# Designing a nanobody against an NADH:ubiquinone oxidoreductase 30 kDa subunit domain

Target sequence: MIKIEVSLENVRDKIKEFYKEKEWHFLTLNGVALEDNKVEIQWIFSKYEAMDEVVVFYAKIKYSEIVPSIVDIIPSAIISQREIVDMFGVEVEGSEKGLYLDEDSELRPLSCTVN

Starting nanobody (VHH): EVQLVESGGGLVEAGGSLRLSCVASGLTVSNYVMAWFRQVPGQEREFVSHIAPGGGHTYYADSVKGRFTISRDNAKNAMYLQMNELKPDDTAVYYCAATRLISSLNLLAGGYDFWGQGTQVTVSS

Computed backbone of the complex, before any changes:
């Protein structure tokens, strides 16, 4: 397992340079609660042909910070992004808000059916 | 060293209310995902509710939504479950649990690091 420290400002660029659709699977967006009202956000990838090869991009942030969306890079990330927002209240900049580049304006807004 | 101690269980008639408490030592409740689970003998533990660290975002199983309210008191290092409109189907041992992991997969599987001893809730017809 390889861990790569990133910032919220550079994580999209780092993932964009790293991600090859045929080589890497995006597994999930995860979090680990830290002390002092902080959380380690984790973007987890495994290699298609060697599933024991794992790369984790991580950033240690405050809960008030907004995690950038990677759905325009990796459409399947929308599922784990929606879940971490809905179940835990982590703030993720999503396609439904229109708060980022709109080249993919056809992306569906994040929707949660949790009542 | 970590202890989670539940209290407030008991016998109540259907339609009644109970308030469960979970007092923690060895961890700070505001730094953890704090949860309630329940278990009927011979069945798997069932997720009831959690309160997330940070802003205290809450999440509920469909079976209790609108009837149960989770909360925490950081000054007392405690978590609560207010249970209203109780039904016989709510009869179970209720457990307090804690983890630092923010993942829906672990929450559904009951992958918590620390567990209390449980408190019995019995709802009669």

The target was a bacterial protein containing an NADH:ubiquinone oxidoreductase 30 kDa subunit domain. The site combined a strand running from N30 to E35, a helical stretch from E83 to F88, and nearby loop residues such as Y63. In the starting design, CDR3 residues R100 and I102 made backbone hydrogen bonds to the target strand, while binder residues V33, H50, A52, H57, Y59 and L107 gathered around target M87 and F88.

All structures and outcomes here were computed, and none was measured experimentally. Numbering is sequential along each chain and follows no antibody scheme. Each mutant was built on, and compared with, the working design, meaning the best one up to that point.

## CDR3 between the strand and the helix

S104->V was predicted to be damaging. The serine had hydrogen-bonded to target E83 and rested against M87. Valine touched both residues, and binder L108 also reached M87, but the hydrogen bond was gone. Either that loss or the bulk of a branched side chain beside the helix could have been responsible.

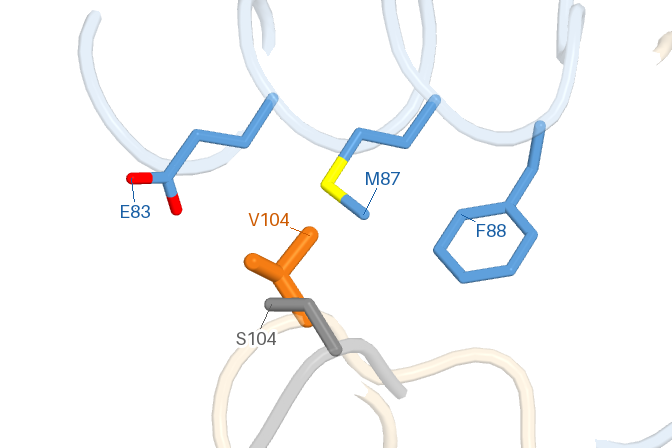
S104->V beside target E83, M87 and F88, with the old side chain in gray, the new one in orange and target residues in blue. Only one of the repeated predictions is pictured each time, with dashes for its possible hydrogen bonds; the text counts only contacts that most of the models share.

I102->T/S103->F came out far behind in the prediction. I102 had bridged the site, contacting target G31, A33, Y63, I84 and F88, and S103 had hydrogen-bonded to target N30. The mutant could not be placed reliably on the target. A small polar threonine seemed a poor match for that largely hydrophobic patch, and phenylalanine could not supply serine's hydrogen bond, so either change may have hurt.

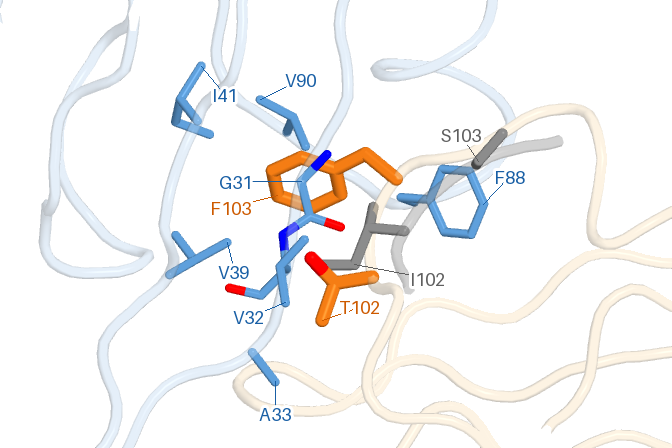
I102->T/S103->F with target G31, A33, V39 and F88 among the surrounding residues.

For I102->W/S104->F, the predicted effect was strongly negative. No trustworthy complex emerged, so the new contacts were unknown. Two large aromatic rings may have been too much for the space where isoleucine had met target F88 and serine had bonded to E83.

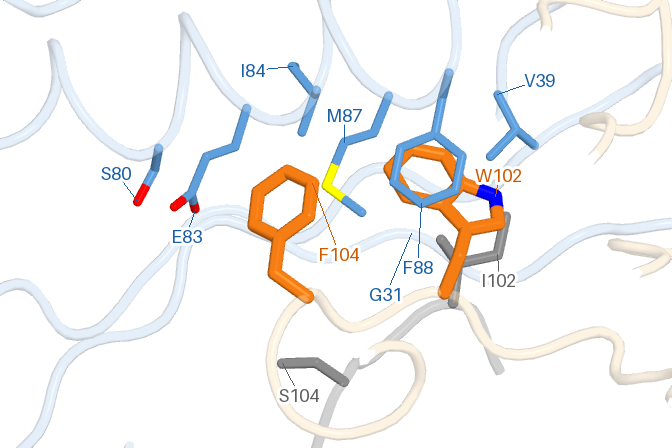
I102->W/S104->F near target G31, E83, I84, M87 and F88.

G54->L/I102->T was expected to be a much weaker binder, and its placement was also uncertain. G54, in CDR2, had only grazed target N37 and Y63. Both mutants carrying T102 fared badly, which suggested a need for a larger hydrophobic residue there, although threonine was never tested alone.

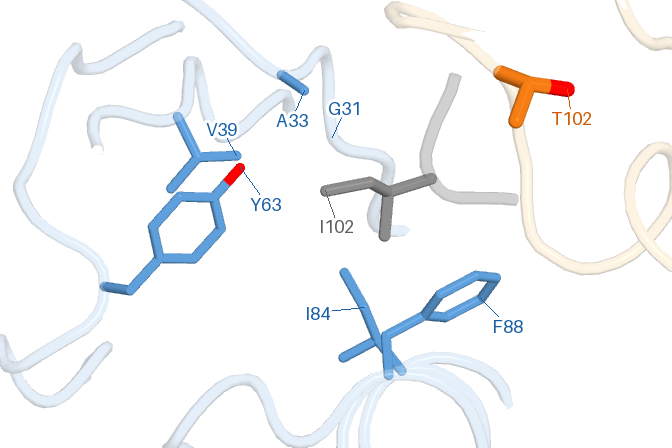
I102->T laid onto the earlier design's pose, with target G31, A33, Y63, I84 and F88.

With R100->Q/L101->Y, predicted affinity decreased. Glutamine kept the backbone pairing with target A33 and added a hydrogen bond to that residue's backbone, but lost arginine's packing against it. Tyrosine leaned on target V32, where leucine had only brushed the strand. The binder also shifted, and the new contacts did not clearly explain the decline.

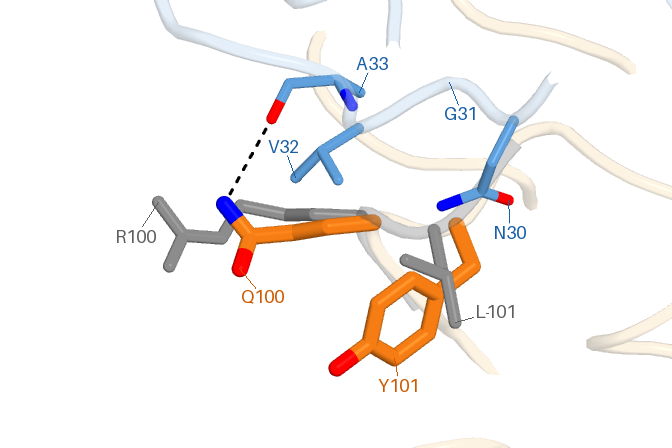
R100->Q/L101->Y along target N30 to A33, with the old binder laid onto the new pose.

L101->G was predicted to be very damaging. Both residues touched the target only lightly, yet the binder moved. Its H50 switched its hydrogen bond from the backbone of target M87 to that of D86 and left F88, P53 traded A33 for F88, and G54 made a backbone bond to F88. Leucine may have helped hold CDR3 in shape, a job that flexible glycine would do poorly.

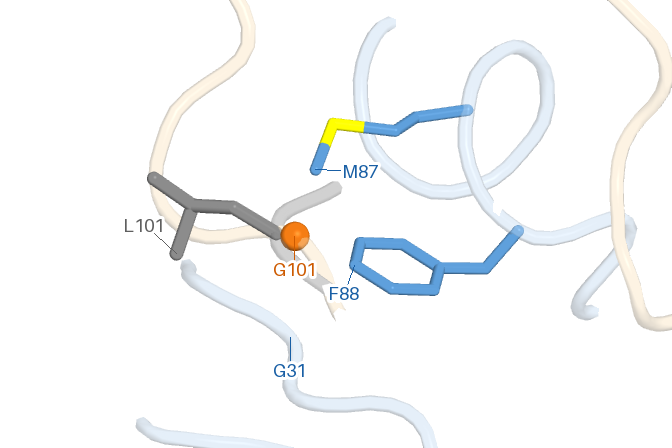
L101->G near target G31, M87 and F88, with the old binder laid onto the new pose.

## The CDR2 rim and the helix face

G55->R/S104->A came out ahead in the prediction and became the working design. G55 had made no lasting contact, whereas arginine lay against target Y63, hydrogen-bonded to the G89 backbone and formed a salt bridge with E91. Alanine gave up the hydrogen bond to target E83 but nestled against E83 and M87. Elsewhere, binder R100 gained a salt bridge with target E35, and L108 reached M87.

A long, positive side chain suited this acidic rim, but neither change was tested alone. The result did suggest that the E83 hydrogen bond could be spared, at least alongside R55.

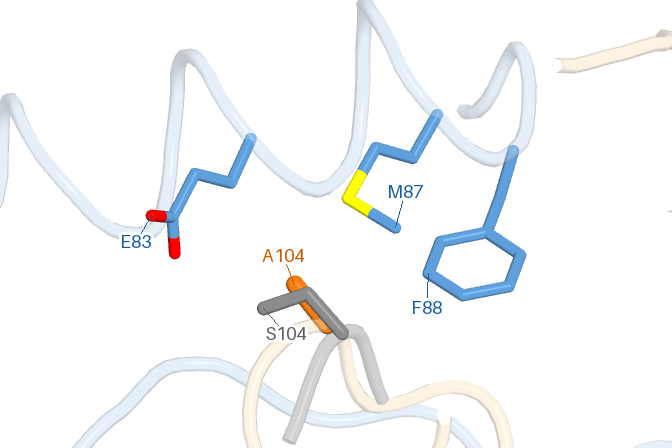
S104->A beside target E83, M87 and F88.

L108->F was predicted to be advantageous and was carried forward. Leucine had touched target M87, while phenylalanine had no persistent target contact at all. Its neighbours rearranged: binder N106 gained target F88, L107 moved from F88 to M87, and A104 eased away from E83 and M87. The benefit was therefore probably indirect, perhaps through the way CDR3 sat over the helix.

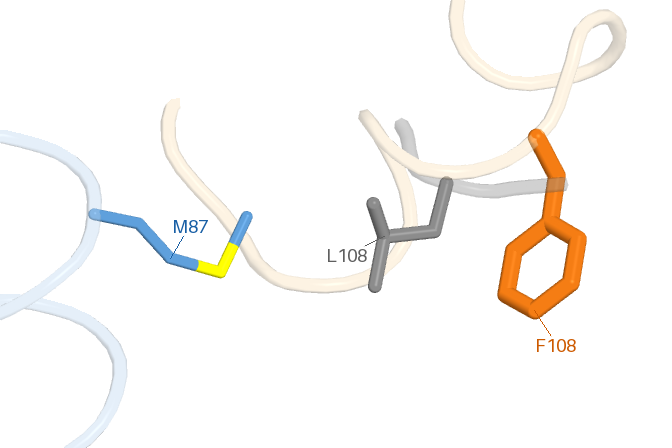
L108->F shown with target M87.

## The hydrophobic patch by target V39 and F88

With I102->M, predicted affinity increased, and methionine joined the working design. It kept the backbone bond to target G31 and the contacts with G31, A33 and F88, while exchanging I84 for V39. Its longer, unbranched side chain may have reached further into this patch while remaining flexible enough to fit.

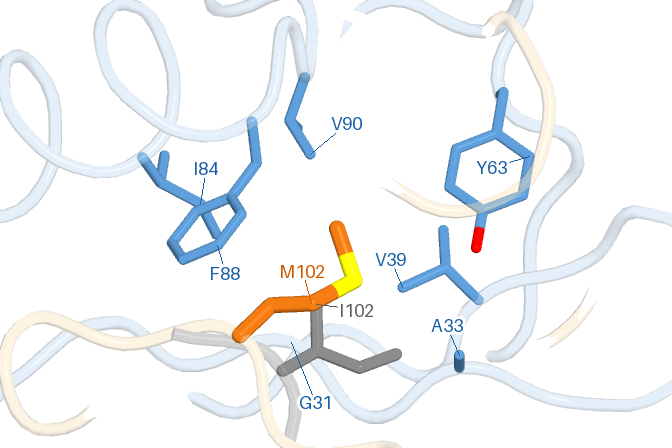
I102->M among target G31, A33, V39, I84 and F88.

M102->L/F108->L had a negative predicted effect. L102 retained the backbone bond but no longer reached target V39. With L108 back on target M87, binder A104 returned to the helix and S103 bonded to N30, while the N106 and L107 contacts and the R100 salt bridge were lost. Both changes removed a residue that had been favored on its own, so both may have contributed.

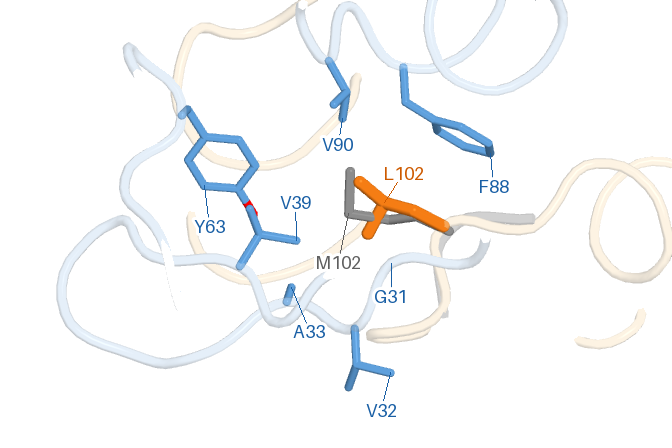
M102->L among target G31, A33, V39, Y63 and F88.

## CDR2 and CDR3 along the target strand

P53->L came out far behind in the prediction. Proline had sat against target A33 and Y63, and no dependable arrangement was found for the leucine mutant. Since leucine is also hydrophobic, the position probably relied on proline's compact shape or its restraint of the CDR2 backbone.

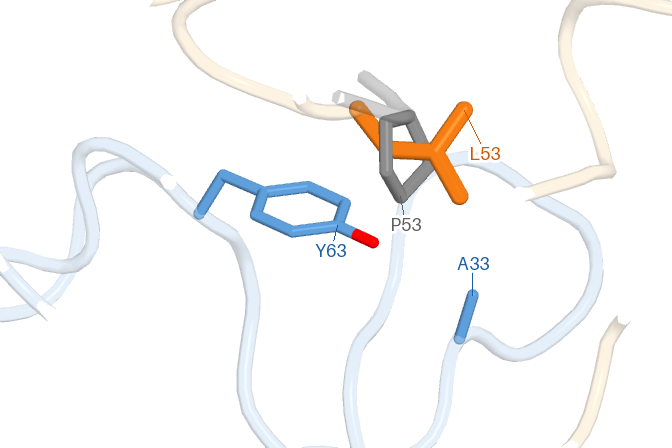
P53->L laid onto the earlier design's pose, next to target A33 and Y63.

S103->D/L107->Q was expected to be a weaker binder. Aspartate pressed against target N30, which serine had only skimmed in the working design, and glutamine kept leucine's contact with M87. Binder M102, however, lost its contact with target A33. Placing a charge and a polar amide beside a hydrophobic surface may have carried a cost in shedding water.

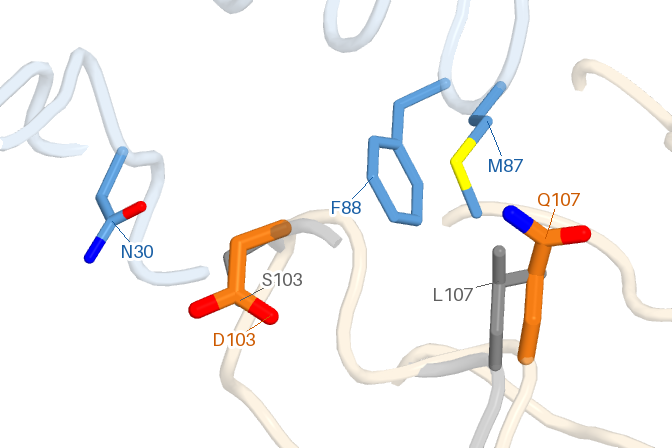
S103->D/L107->Q with target N30, M87 and F88.

L101->D/A104->G was predicted to be highly damaging. Both positions made only glancing contacts before and after, and the one clear loss was the salt bridge from binder R100 to target E35. As with L101->G, a disturbed CDR3 conformation was plausible, though the added flexibility at 104 could also have mattered.

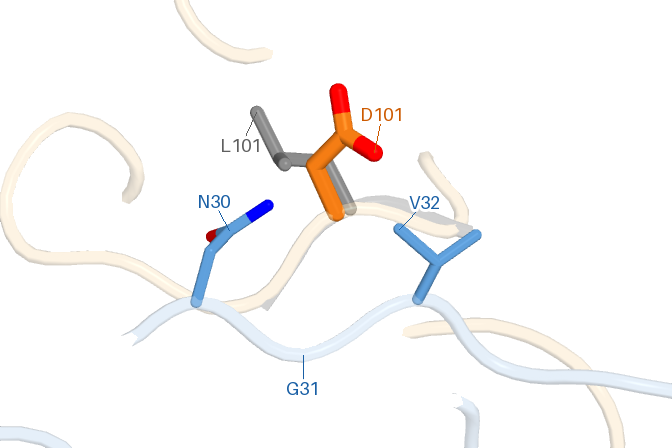
L101->D beside target N30, G31 and V32.

## CDR1 and the length of CDR2

T58->A was predicted to be tolerated, with essentially no change, so the working design kept threonine. It had only just reached target V114, and alanine made no consistent contact, as might be expected at the margin of an interface.

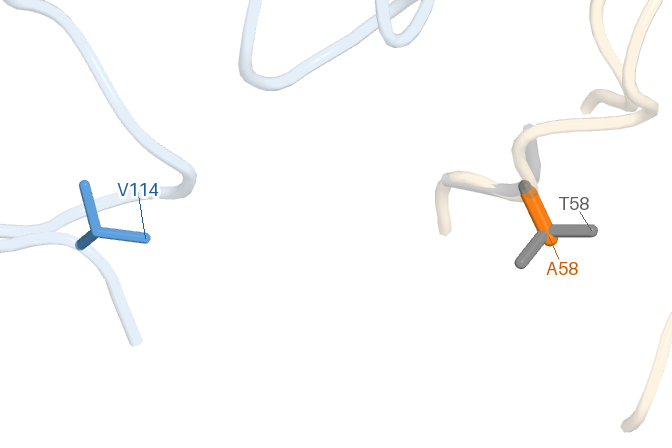
T58->A shown with target V114.

For N31->L/P53->K, predicted affinity decreased sharply, and the complex could not be modelled with confidence. Binder N31, in CDR1, had lightly touched target A33 to N37, while P53 had fitted against A33 and Y63. Losing proline again was the likelier cause, given P53->L, but a contribution from position 31 could not be excluded.

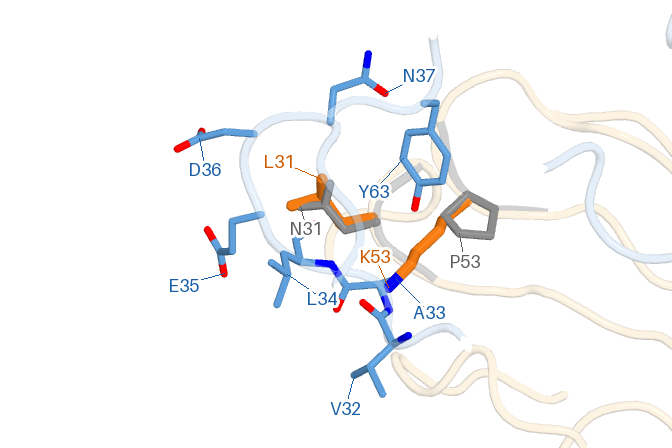
N31->L/P53->K laid onto the earlier design's pose, with target V32 to N37 and Y63.

Y59->D had a large negative predicted effect. Tyrosine had covered target D86 and M87, whereas aspartate scarcely reached M87. The binder shifted, losing the R100 salt bridge and the N106 contact with target F88. Its L107 slid from M87 to F88, and L101 and A104 picked up N30 and E83. Removing an aromatic surface and bringing a negative charge near target D86 were both plausible penalties.

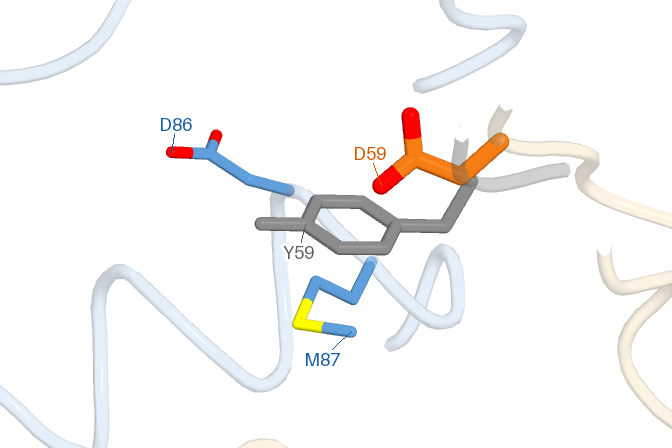
Y59->D beside target D86 and M87.

## The interface as a whole

The best design overall carried G55->R/I102->M/S104->A/L108->F. It came out far ahead of the start in the prediction, with a confidently modelled interface.

Final nanobody: EVQLVESGGGLVEAGGSLRLSCVASGLTVSNYVMAWFRQVPGQEREFVSHIAPGRGHTYYADSVKGRFTISRDNAKNAMYLQMNELKPDDTAVYYCAATRLMSALNLFAGGYDFWGQGTQVTVSS

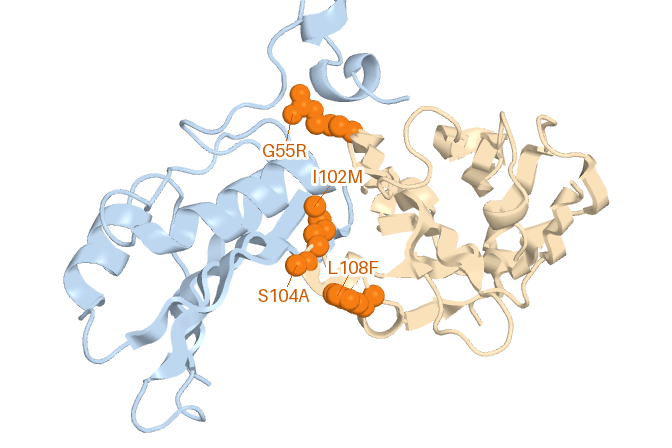
The whole final complex, with the target in pale blue, the binder in pale orange and side chains that differ from the start as orange spheres.

The predictions favored a binder that enclosed target M87 and F88 with mostly hydrophobic and aromatic side chains. Binder V33, H50, A52, H57, Y59, N106 and L107 formed that cover, with both histidines also bonding to the target backbone. R100 and M102 paired with the strand backbone, and flexible, hydrophobic methionine was the best residue tried at 102.

At the rim, the favored design set arginines 55 and 100 against target E91 and E35, although R55 also lay near the like charge of target K97. It kept a compact proline at 53, a small alanine at 104, and L101 and F108 as probable supports for CDR3.

The predictions argued against replacing P53, or placing glycine at 101, valine at 104 or aspartate at 59. Less directly, because the evidence came from paired changes, they also disfavored threonine or tryptophan at 102, bulky aromatics at 103 and 104, and acidic residues at 101 and 103.